Client: My target is a nucleoside-triphosphatase from Algoriphagus: MGTDKSLRVVILTGEKRAGKTTWLQKHKSDSAGFLSPFILEKRNFLLIPNQIAIPMEELGGSLKVGKYSFSNQSFERVESHVRNQFDEPELIFDEIGPLEFKGEGFAELLRYTLQNYSGKLVIVLRSGIVEEAIETFQLDRFPLTVIDFEQLKNSDETDLNF

The starting nanobody is: QVQLVESGGGLVQAGGSLRLSCVVSGSSLSNGTFGWYRQAPGKQRELVAAIIGDDRPVYVDSVKGRFTISKDNAKKTVYLQMNSLKPEDTADYFCNLSLPGSSEETVWGQGTQVTVSS

Modelled complex:
Amino acid sequence: MGTDKSLRVVILTGEKRAGKTTWLQKHKSDSAGFLSPFILEKRNFLLIPNQIAIPMEELGGSLKVGKYSFSNQSFERVESHVRNQFDEPELIFDEIGPLEFKGEGFAELLRYTLQNYSGKLVIVLRSGIVEEAIETFQLDRFPLTVIDFEQLKNSDETDLNF
Amino acid sequence: QVQLVESGGGLVQAGGSLRLSCVVSGSSLSNGTFGWYRQAPGKQRELVAAIIGDDRPVYVDSVKGRFTISKDNAKKTVYLQMNSLKPEDTADYFCNLSLPGSSEETVWGQGTQVTVSS
């Protein structure tokens, strides 16, 4: 019951701006979840597979990672989208980072997903924070694979398996 | 020098359709991100739709399912097909190009007015 979930966790990791989001847009745009591309020089959340862009608000210095506060309707729109996709075989969270380690941003969505989702969860992380993410969200209680984006982009494999 | 010239705006009844065109000179369409923005009176310019390279188009919530962005590389033209128009779509519409690589230049057209009457 509790440990009978078929949830599997894949961490896609790599250097900042190594092209992870671009690769995901090209190869995984038919999957579910969200991506964080730059579109016309602004960061957006991109809801997949629907291809709905949610531009970040232009504002003075609200958040270090380019996100506005969690009272922002943009975060709520992404969370609503993702919560309606739990019957999908794969969810992609691009990107999780230090804001979530503080319990902000998408931290609550991620914890909810870990508790309620039964498919393959792909979490995109910068290199250097993988161990902290595993500890903070206790990801090693699930089947867990860490994929280095540099190796992925140099292969023909488009399936984020372990 | 890259230039963008929009056309196709005008007055249309609610529920109607318009097709906007953006003719690009001085660049190839395959190298950049093209987008349509709009600005209603008294409001800030907002994204409507974009094509990133040759990837699938992206749209904002308010136009998804009604508007279609496309491009014709041979004619160096980017289009915005606008269907099921609403009075809320009334705005100046601008084509935009952002080029990668050695150019950090963002290029805007002069805009074309769309007015949707109820």

How does it sit?

Consultant: Every structure and outcome here is computed, and nothing is measured. Numbering is sequential along each chain, not an antibody scheme. In the binder's CDR2, Tyr59 forms backbone-to-backbone hydrogen bonds with target strand residues Gln51 and Ala53. Nearby, framework Asp61 makes a salt bridge with target Arg77, and Lys64 bonds to the backbone of target Asn50. At a second patch, binder Thr33, Tyr37 and Asn96 gather around Leu40 on a target loop.

Client: Taking that as the reference, what does Gly35→Leu do in CDR1? The glycine only grazes target Leu40.

Consultant: The mutant ranks far worse and has no reliable docked arrangement. Glycine probably leaves room for the target loop that leucine takes away.

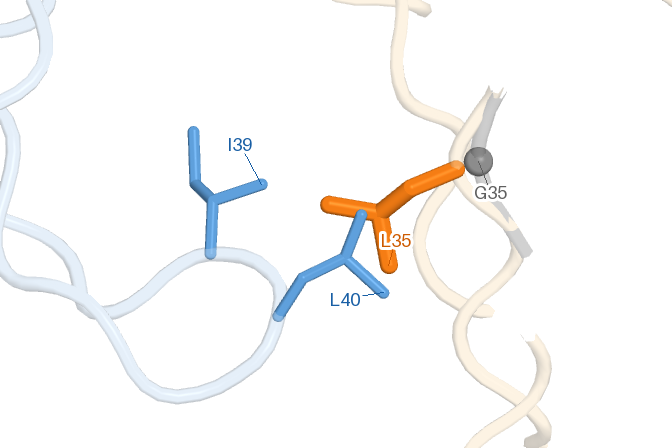
Gly35→Leu overlaid on the reference pose near target Ile39 and Leu40, with the old residue gray, the new orange and the target blue. Here and below, any dashes link polar atoms that lie close in one sampled model; the description keeps to bonds found in a majority of the models.

Client: And Pro57→Val? This CDR2 proline just brushes target Gln51.

Consultant: It is predicted to weaken binding greatly, leaving the placement uncertain. So faint a contact cannot explain that, but the proline ring may shape the backbone approaching the target strand.

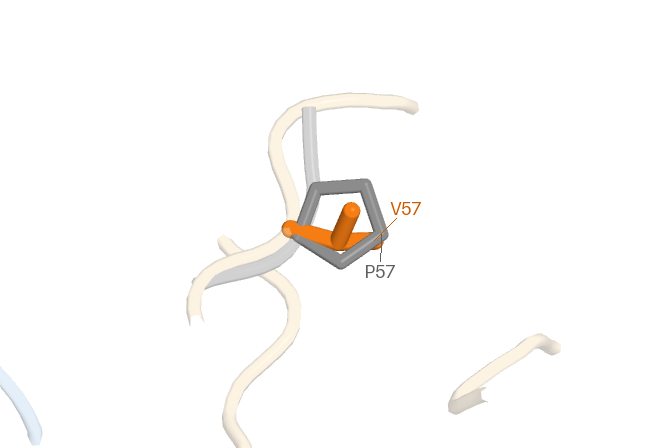
Pro57→Val, with no target residue near enough to draw.

Client: What about Ile52→Ser + Arg56→Pro? Binder Ile52 rests on target Ile39, while Arg56 hydrogen-bonds to target Ser29, touches Gln51 and pairs with Asp30.

Consultant: This is a far poorer predicted binder, with no dependable pose. Losing a hydrophobic contact or constraining the backbone with proline could each be responsible.

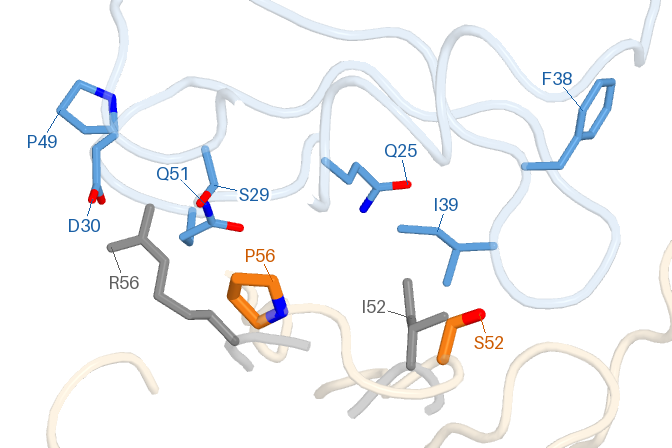
Ile52→Ser + Arg56→Pro near target Ser29, Asp30, Ile39 and Gln51.

Client: Binder Val58 nestles among target Ile39, Leu46 and Ala53. How does Val58→His fare?

Consultant: It ranks far worse and cannot be placed with confidence. A larger, polar ring probably fits badly in this hydrophobic patch.

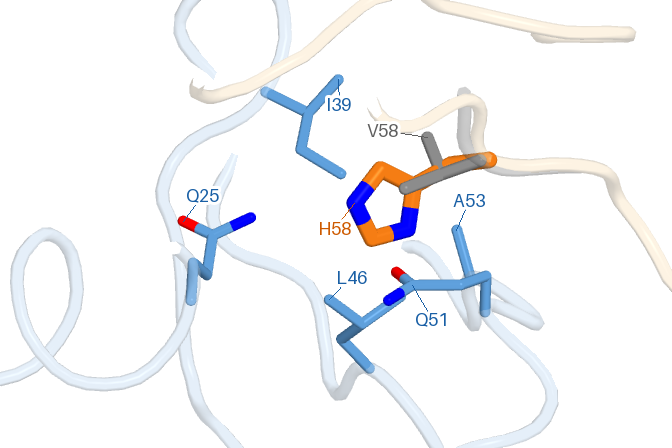
Val58→His overlaid on the reference pose near target Ile39, Leu46 and Ala53.

Client: What of Arg56→Leu, replacing the arginine that meets target Ser29, Asp30 and Gln51?

Consultant: That is a far better predicted binder and becomes the reference. Leucine lies against target Ser29 and Gln51, giving up the arginine's hydrogen bond and salt bridge. Binder Asp54 gains a salt bridge to target Lys26, and the Pro57 backbone bonds to target Gln51. A shorter, less flexible side chain may let CDR2 settle better, and exposed salt bridges often contribute little.

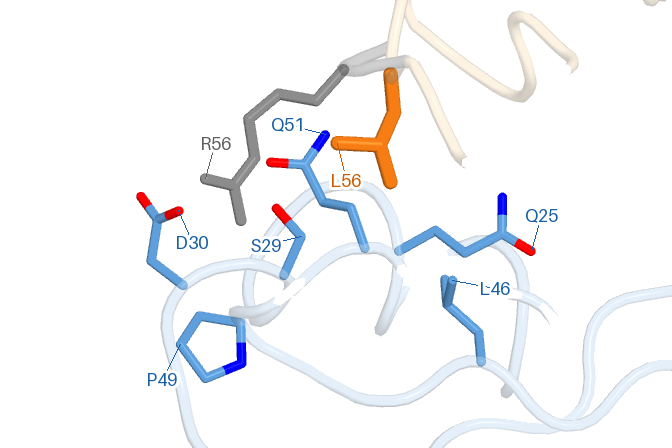
Arg56→Leu near target Ser29, Asp30 and Gln51.

Client: How about Gly32→Asn + Pro57→Ala? Gly32 has no lasting contact, and Pro57 has that backbone bond to target Gln51.

Consultant: The pair is predicted to weaken binding sharply. Asn32 finds no steady partner, Ala57 only skims target Gln51, and the bridge to target Lys26 disappears, although some contacts form elsewhere. This fits a shaping role for proline, but Asn32 may contribute.

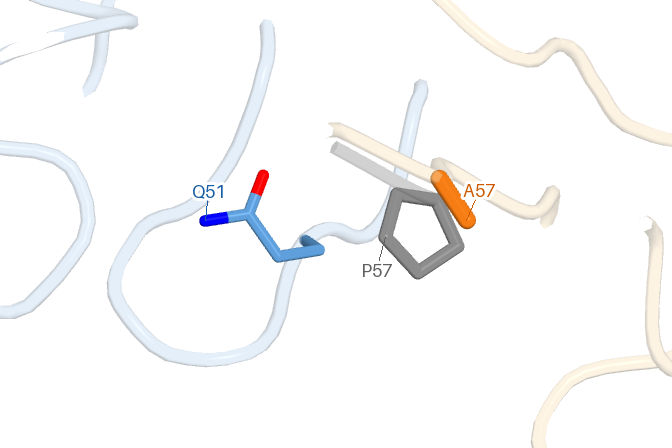
Pro57→Ala beside target Gln51.

Client: And Ile52→Ser + Thr106→Val? Binder Ile52 now touches target Pro37 and Ile39, and Thr106 in CDR3 touches target Leu40.

Consultant: This mutant ranks far worse, and its position is unresolved. Both mutants containing Ser52 fare badly, suggesting a need for hydrophobic bulk there, though neither isolates it.

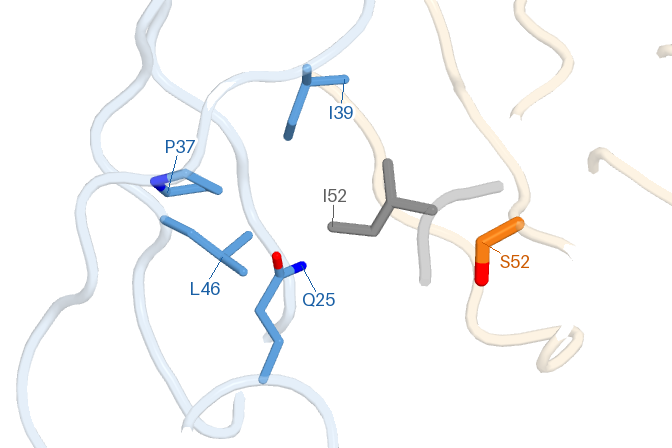
Ile52→Ser near target Pro37 and Ile39.

Client: What does Val58→Gln + Thr106→Ser do? The valine contacts target Leu46, Gln51 and Ala53, the threonine target Leu40.

Consultant: It gives a much poorer predicted binder with no trustworthy pose. Like histidine, glutamine may be too large and polar for position 58, but Ser106 cannot be cleared.

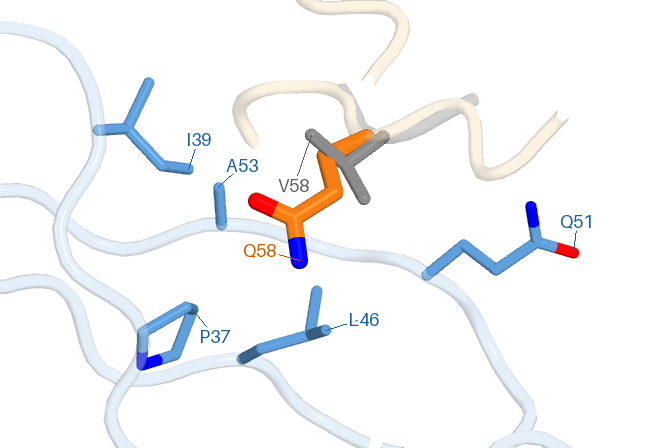
Val58→Gln overlaid on the reference pose near target Leu46, Gln51 and Ala53.

Client: Neither binder Thr33 nor Ser102 holds a steady contact in this reference. What about Thr33→Ile + Ser102→Thr?

Consultant: It ranks far worse, and no convincing complex emerges. The contacts do not explain why.

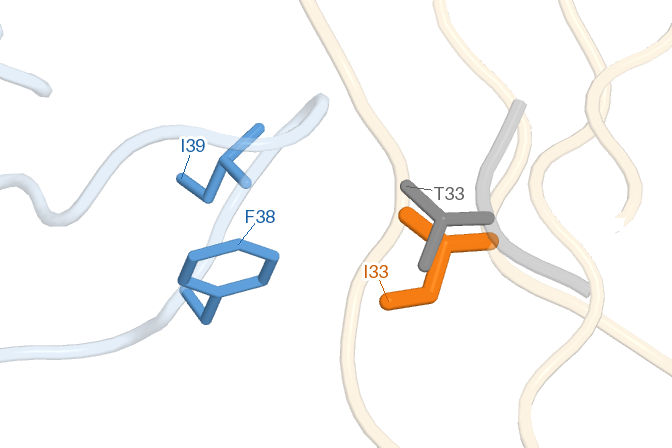
Thr33→Ile near target Phe38 and Ile39.

Client: And Tyr59→Met, where the backbone pairs with target Gln51 and Ala53?

Consultant: That is predicted to weaken binding. Methionine keeps the pairing, but binder Pro57 loses its bond to target Gln51. The aromatic ring may help hold this stretch in position.

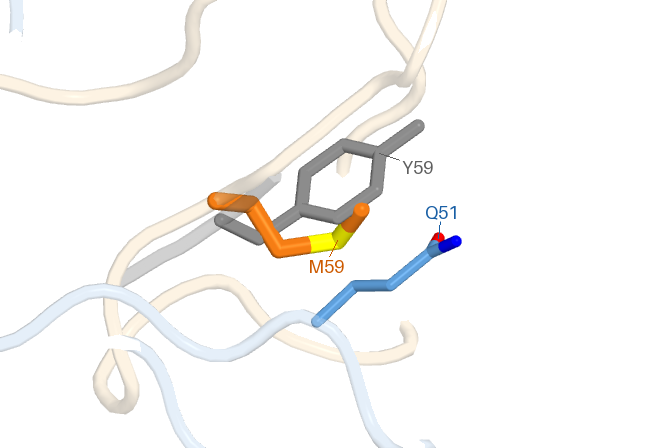
Tyr59→Met beside target Gln51.

Client: How does Gly53→Pro + Ser98→Arg compare? Gly53 lightly touches target Gln25, and Ser98 grazes target Leu40.

Consultant: It ranks better, so both replacements join the reference. The Pro53 backbone hydrogen-bonds to target Gln25, while Arg98 lies along target Phe38 and Leu40 and bonds to the Leu40 backbone. Binder Tyr37 and Trp108 gain contact with target Glu41, though the bridge to target Lys26 goes. Proline may steady CDR2 while arginine's reach secures the target loop, but their shares cannot be separated.

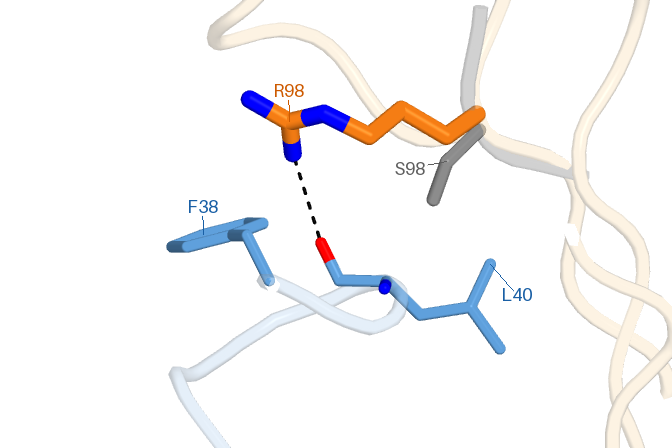
Ser98→Arg near target Phe38 and Leu40.

Client: What about Gly35→Glu + Leu97→Val? Both old residues hardly reach target Leu40.

Consultant: The result is a far poorer predicted binder. Glu35 contacts target Ile39 and Leu40 and bonds to the Leu40 backbone, while Val97 has no stable contact. However, binder Thr33, Tyr37 and Arg98 lose their packing against target Leu40, Glu41 and Phe38, respectively. Filling position 35 may displace the loop, consistent with leucine there, although Val97 could also matter.

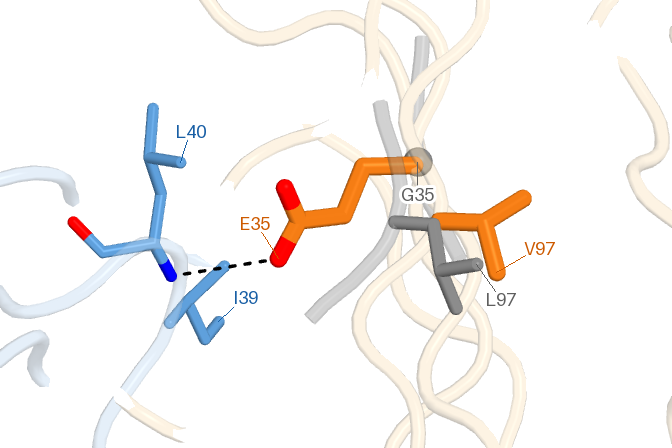
Gly35→Glu + Leu97→Val near target Ile39 and Leu40.

Client: Binder Leu56 leans on target Ser29 and Gln51. What happens with Leu56→Pro?

Consultant: It ranks far worse, with no reliable placement. Proline is isolated this time, and it probably distorts the backbone here as well as removing leucine's reach.

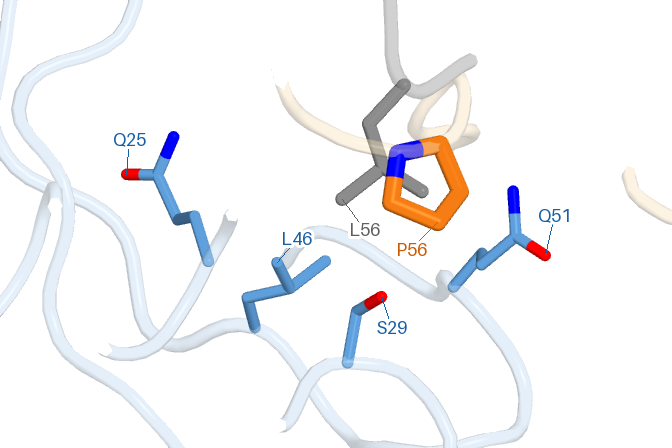
Leu56→Pro overlaid on the reference pose near target Ser29 and Gln51.

Client: And Thr33→Gln + Asp54→Gly? Thr33 currently sits against target Leu40, and Asp54 against target Lys26.

Consultant: Together they are predicted to strengthen binding, making this the reference. Gln33 keeps the contact and hydrogen-bonds to the backbone of target Phe38 and Leu40, while Gly54 scarcely meets target Lys26. Binder Leu47 and Ala50 gain contacts with target Ile39 and Leu40, respectively, and Thr106 bonds to target Glu41. Glutamine's longer reach plausibly brings its amide to the loop backbone, though Gly54 may help too.

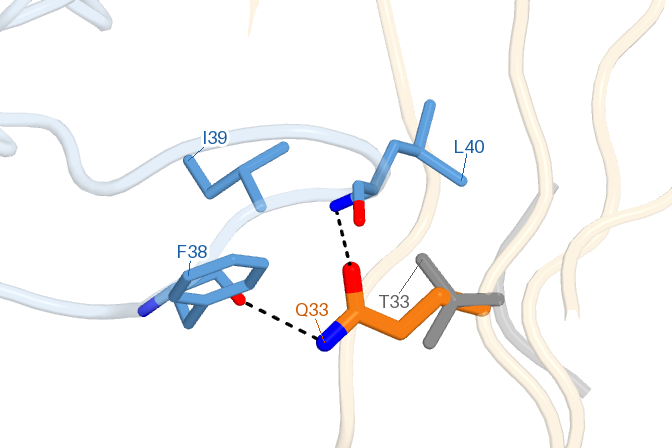
Thr33→Gln near target Phe38, Ile39 and Leu40.

Client: What of Gln33→Trp + Asn96→Met? Gln33 makes those backbone bonds, and Asn96 brushes target Leu40 and Glu41.

Consultant: This mutant is a poorer predicted binder. Trp33 rests on target Ile39 without the hydrogen bonds, and Met96 has no lasting contact. Binder Arg98 gains a salt bridge to target Glu41, but Tyr37 loses its hold on that residue. The lost bonds to the loop backbone may outweigh the gains.

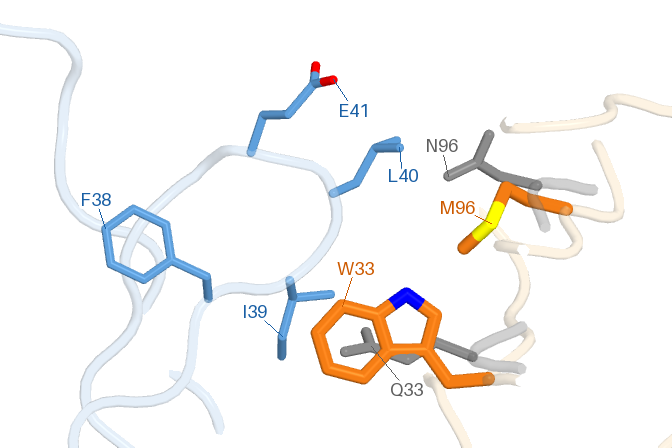
Gln33→Trp + Asn96→Met near target Phe38, Ile39, Leu40 and Glu41.

Client: How about Val58→Ala + Arg98→Trp? Val58 touches target Leu46 and Ala53, while Arg98 covers target Phe38 and Leu40 and bonds to the latter's backbone.

Consultant: It ranks about the same, so the reference stays. Ala58 only skims its patch. Trp98 spreads over target Phe38, Leu40 and Glu41, and binder Tyr37 now bonds to the target Leu40 backbone. Added aromatic contact might offset the smaller alanine, or both replacements may be nearly neutral.

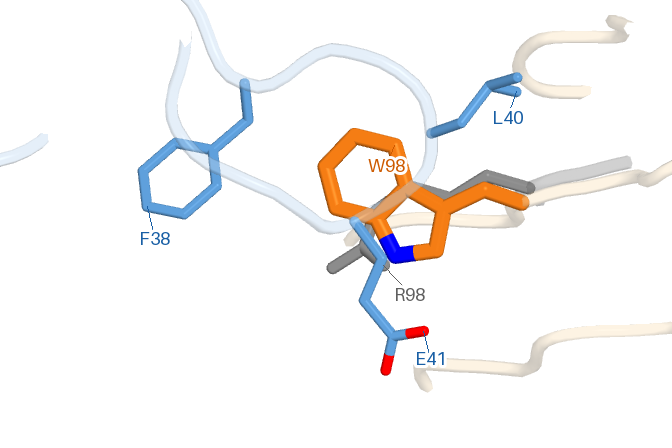
Arg98→Trp near target Phe38, Leu40 and Glu41.

Client: And Ile52→Val + Leu56→Phe? Binder Ile52 meets target Gln25 and Ile39, and Leu56 meets target Ser29 and Gln51.

Consultant: That ranks worse. Val52 retains only target Ile39, and Phe56 touches target Lys26 and Ser29. Binder Pro53 and Pro57 lose their backbone bonds to target Gln25 and Gln51, suggesting that the altered sizes shift CDR2.

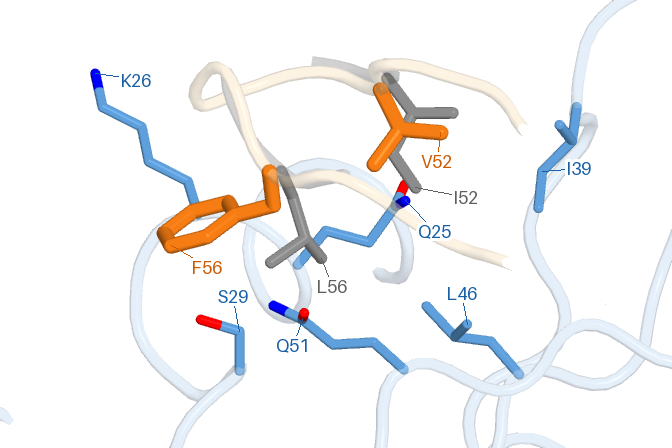
Ile52→Val + Leu56→Phe near target Gln25, Lys26, Ser29, Ile39 and Gln51.

Client: Which design comes out best?

Consultant: The one carrying Thr33→Gln + Gly53→Pro + Asp54→Gly + Arg56→Leu + Ser98→Arg. It is a far better predicted binder than the start, with a confidently modelled interface: QVQLVESGGGLVQAGGSLRLSCVVSGSSLSNGQFGWYRQAPGKQRELVAAIIPGDLPVYVDSVKGRFTISKDNAKKTVYLQMNSLKPEDTADYFCNLRLPGSSEETVWGQGTQVTVSS

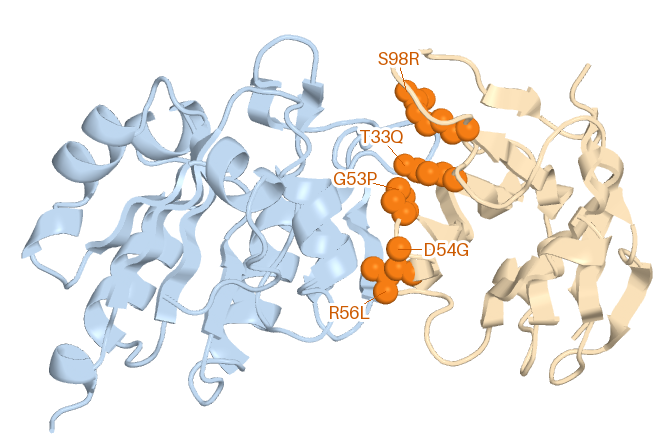
The whole final complex, with the target pale blue, the binder pale orange and side chains that differ from the start as orange spheres.

Client: What does this target want from a binder?

Consultant: The predictions favor holding two patches. Along the target strand at Gln51 and Ala53 and the neighboring surface, they favor binder Pro57 and Tyr59 for backbone bonding, a small nonpolar side chain at 58, isoleucine at 52 and leucine at 56. That leucine is the only improvement traced to a single replacement. Binder Asp61 and Lys64 flank this patch, but are untested.

At the target loop from Phe38 to Glu41, they favor side chains that cover Leu40 and reach the backbone, as binder Gln33, Tyr37 and Arg98 do, with Gly35 leaving room. Gln33 shares its credit with Gly54, and Arg98 with Pro53, while tryptophan may also serve at 98.

They disfavor bulk at binder position 35, proline at 56, replacing Pro57 or Tyr59, larger polar residues at 58 and, less certainly, smaller residues at 52 or hydrophobic ones at 33. New contacts appear most useful when they leave the existing backbone hydrogen bonds intact.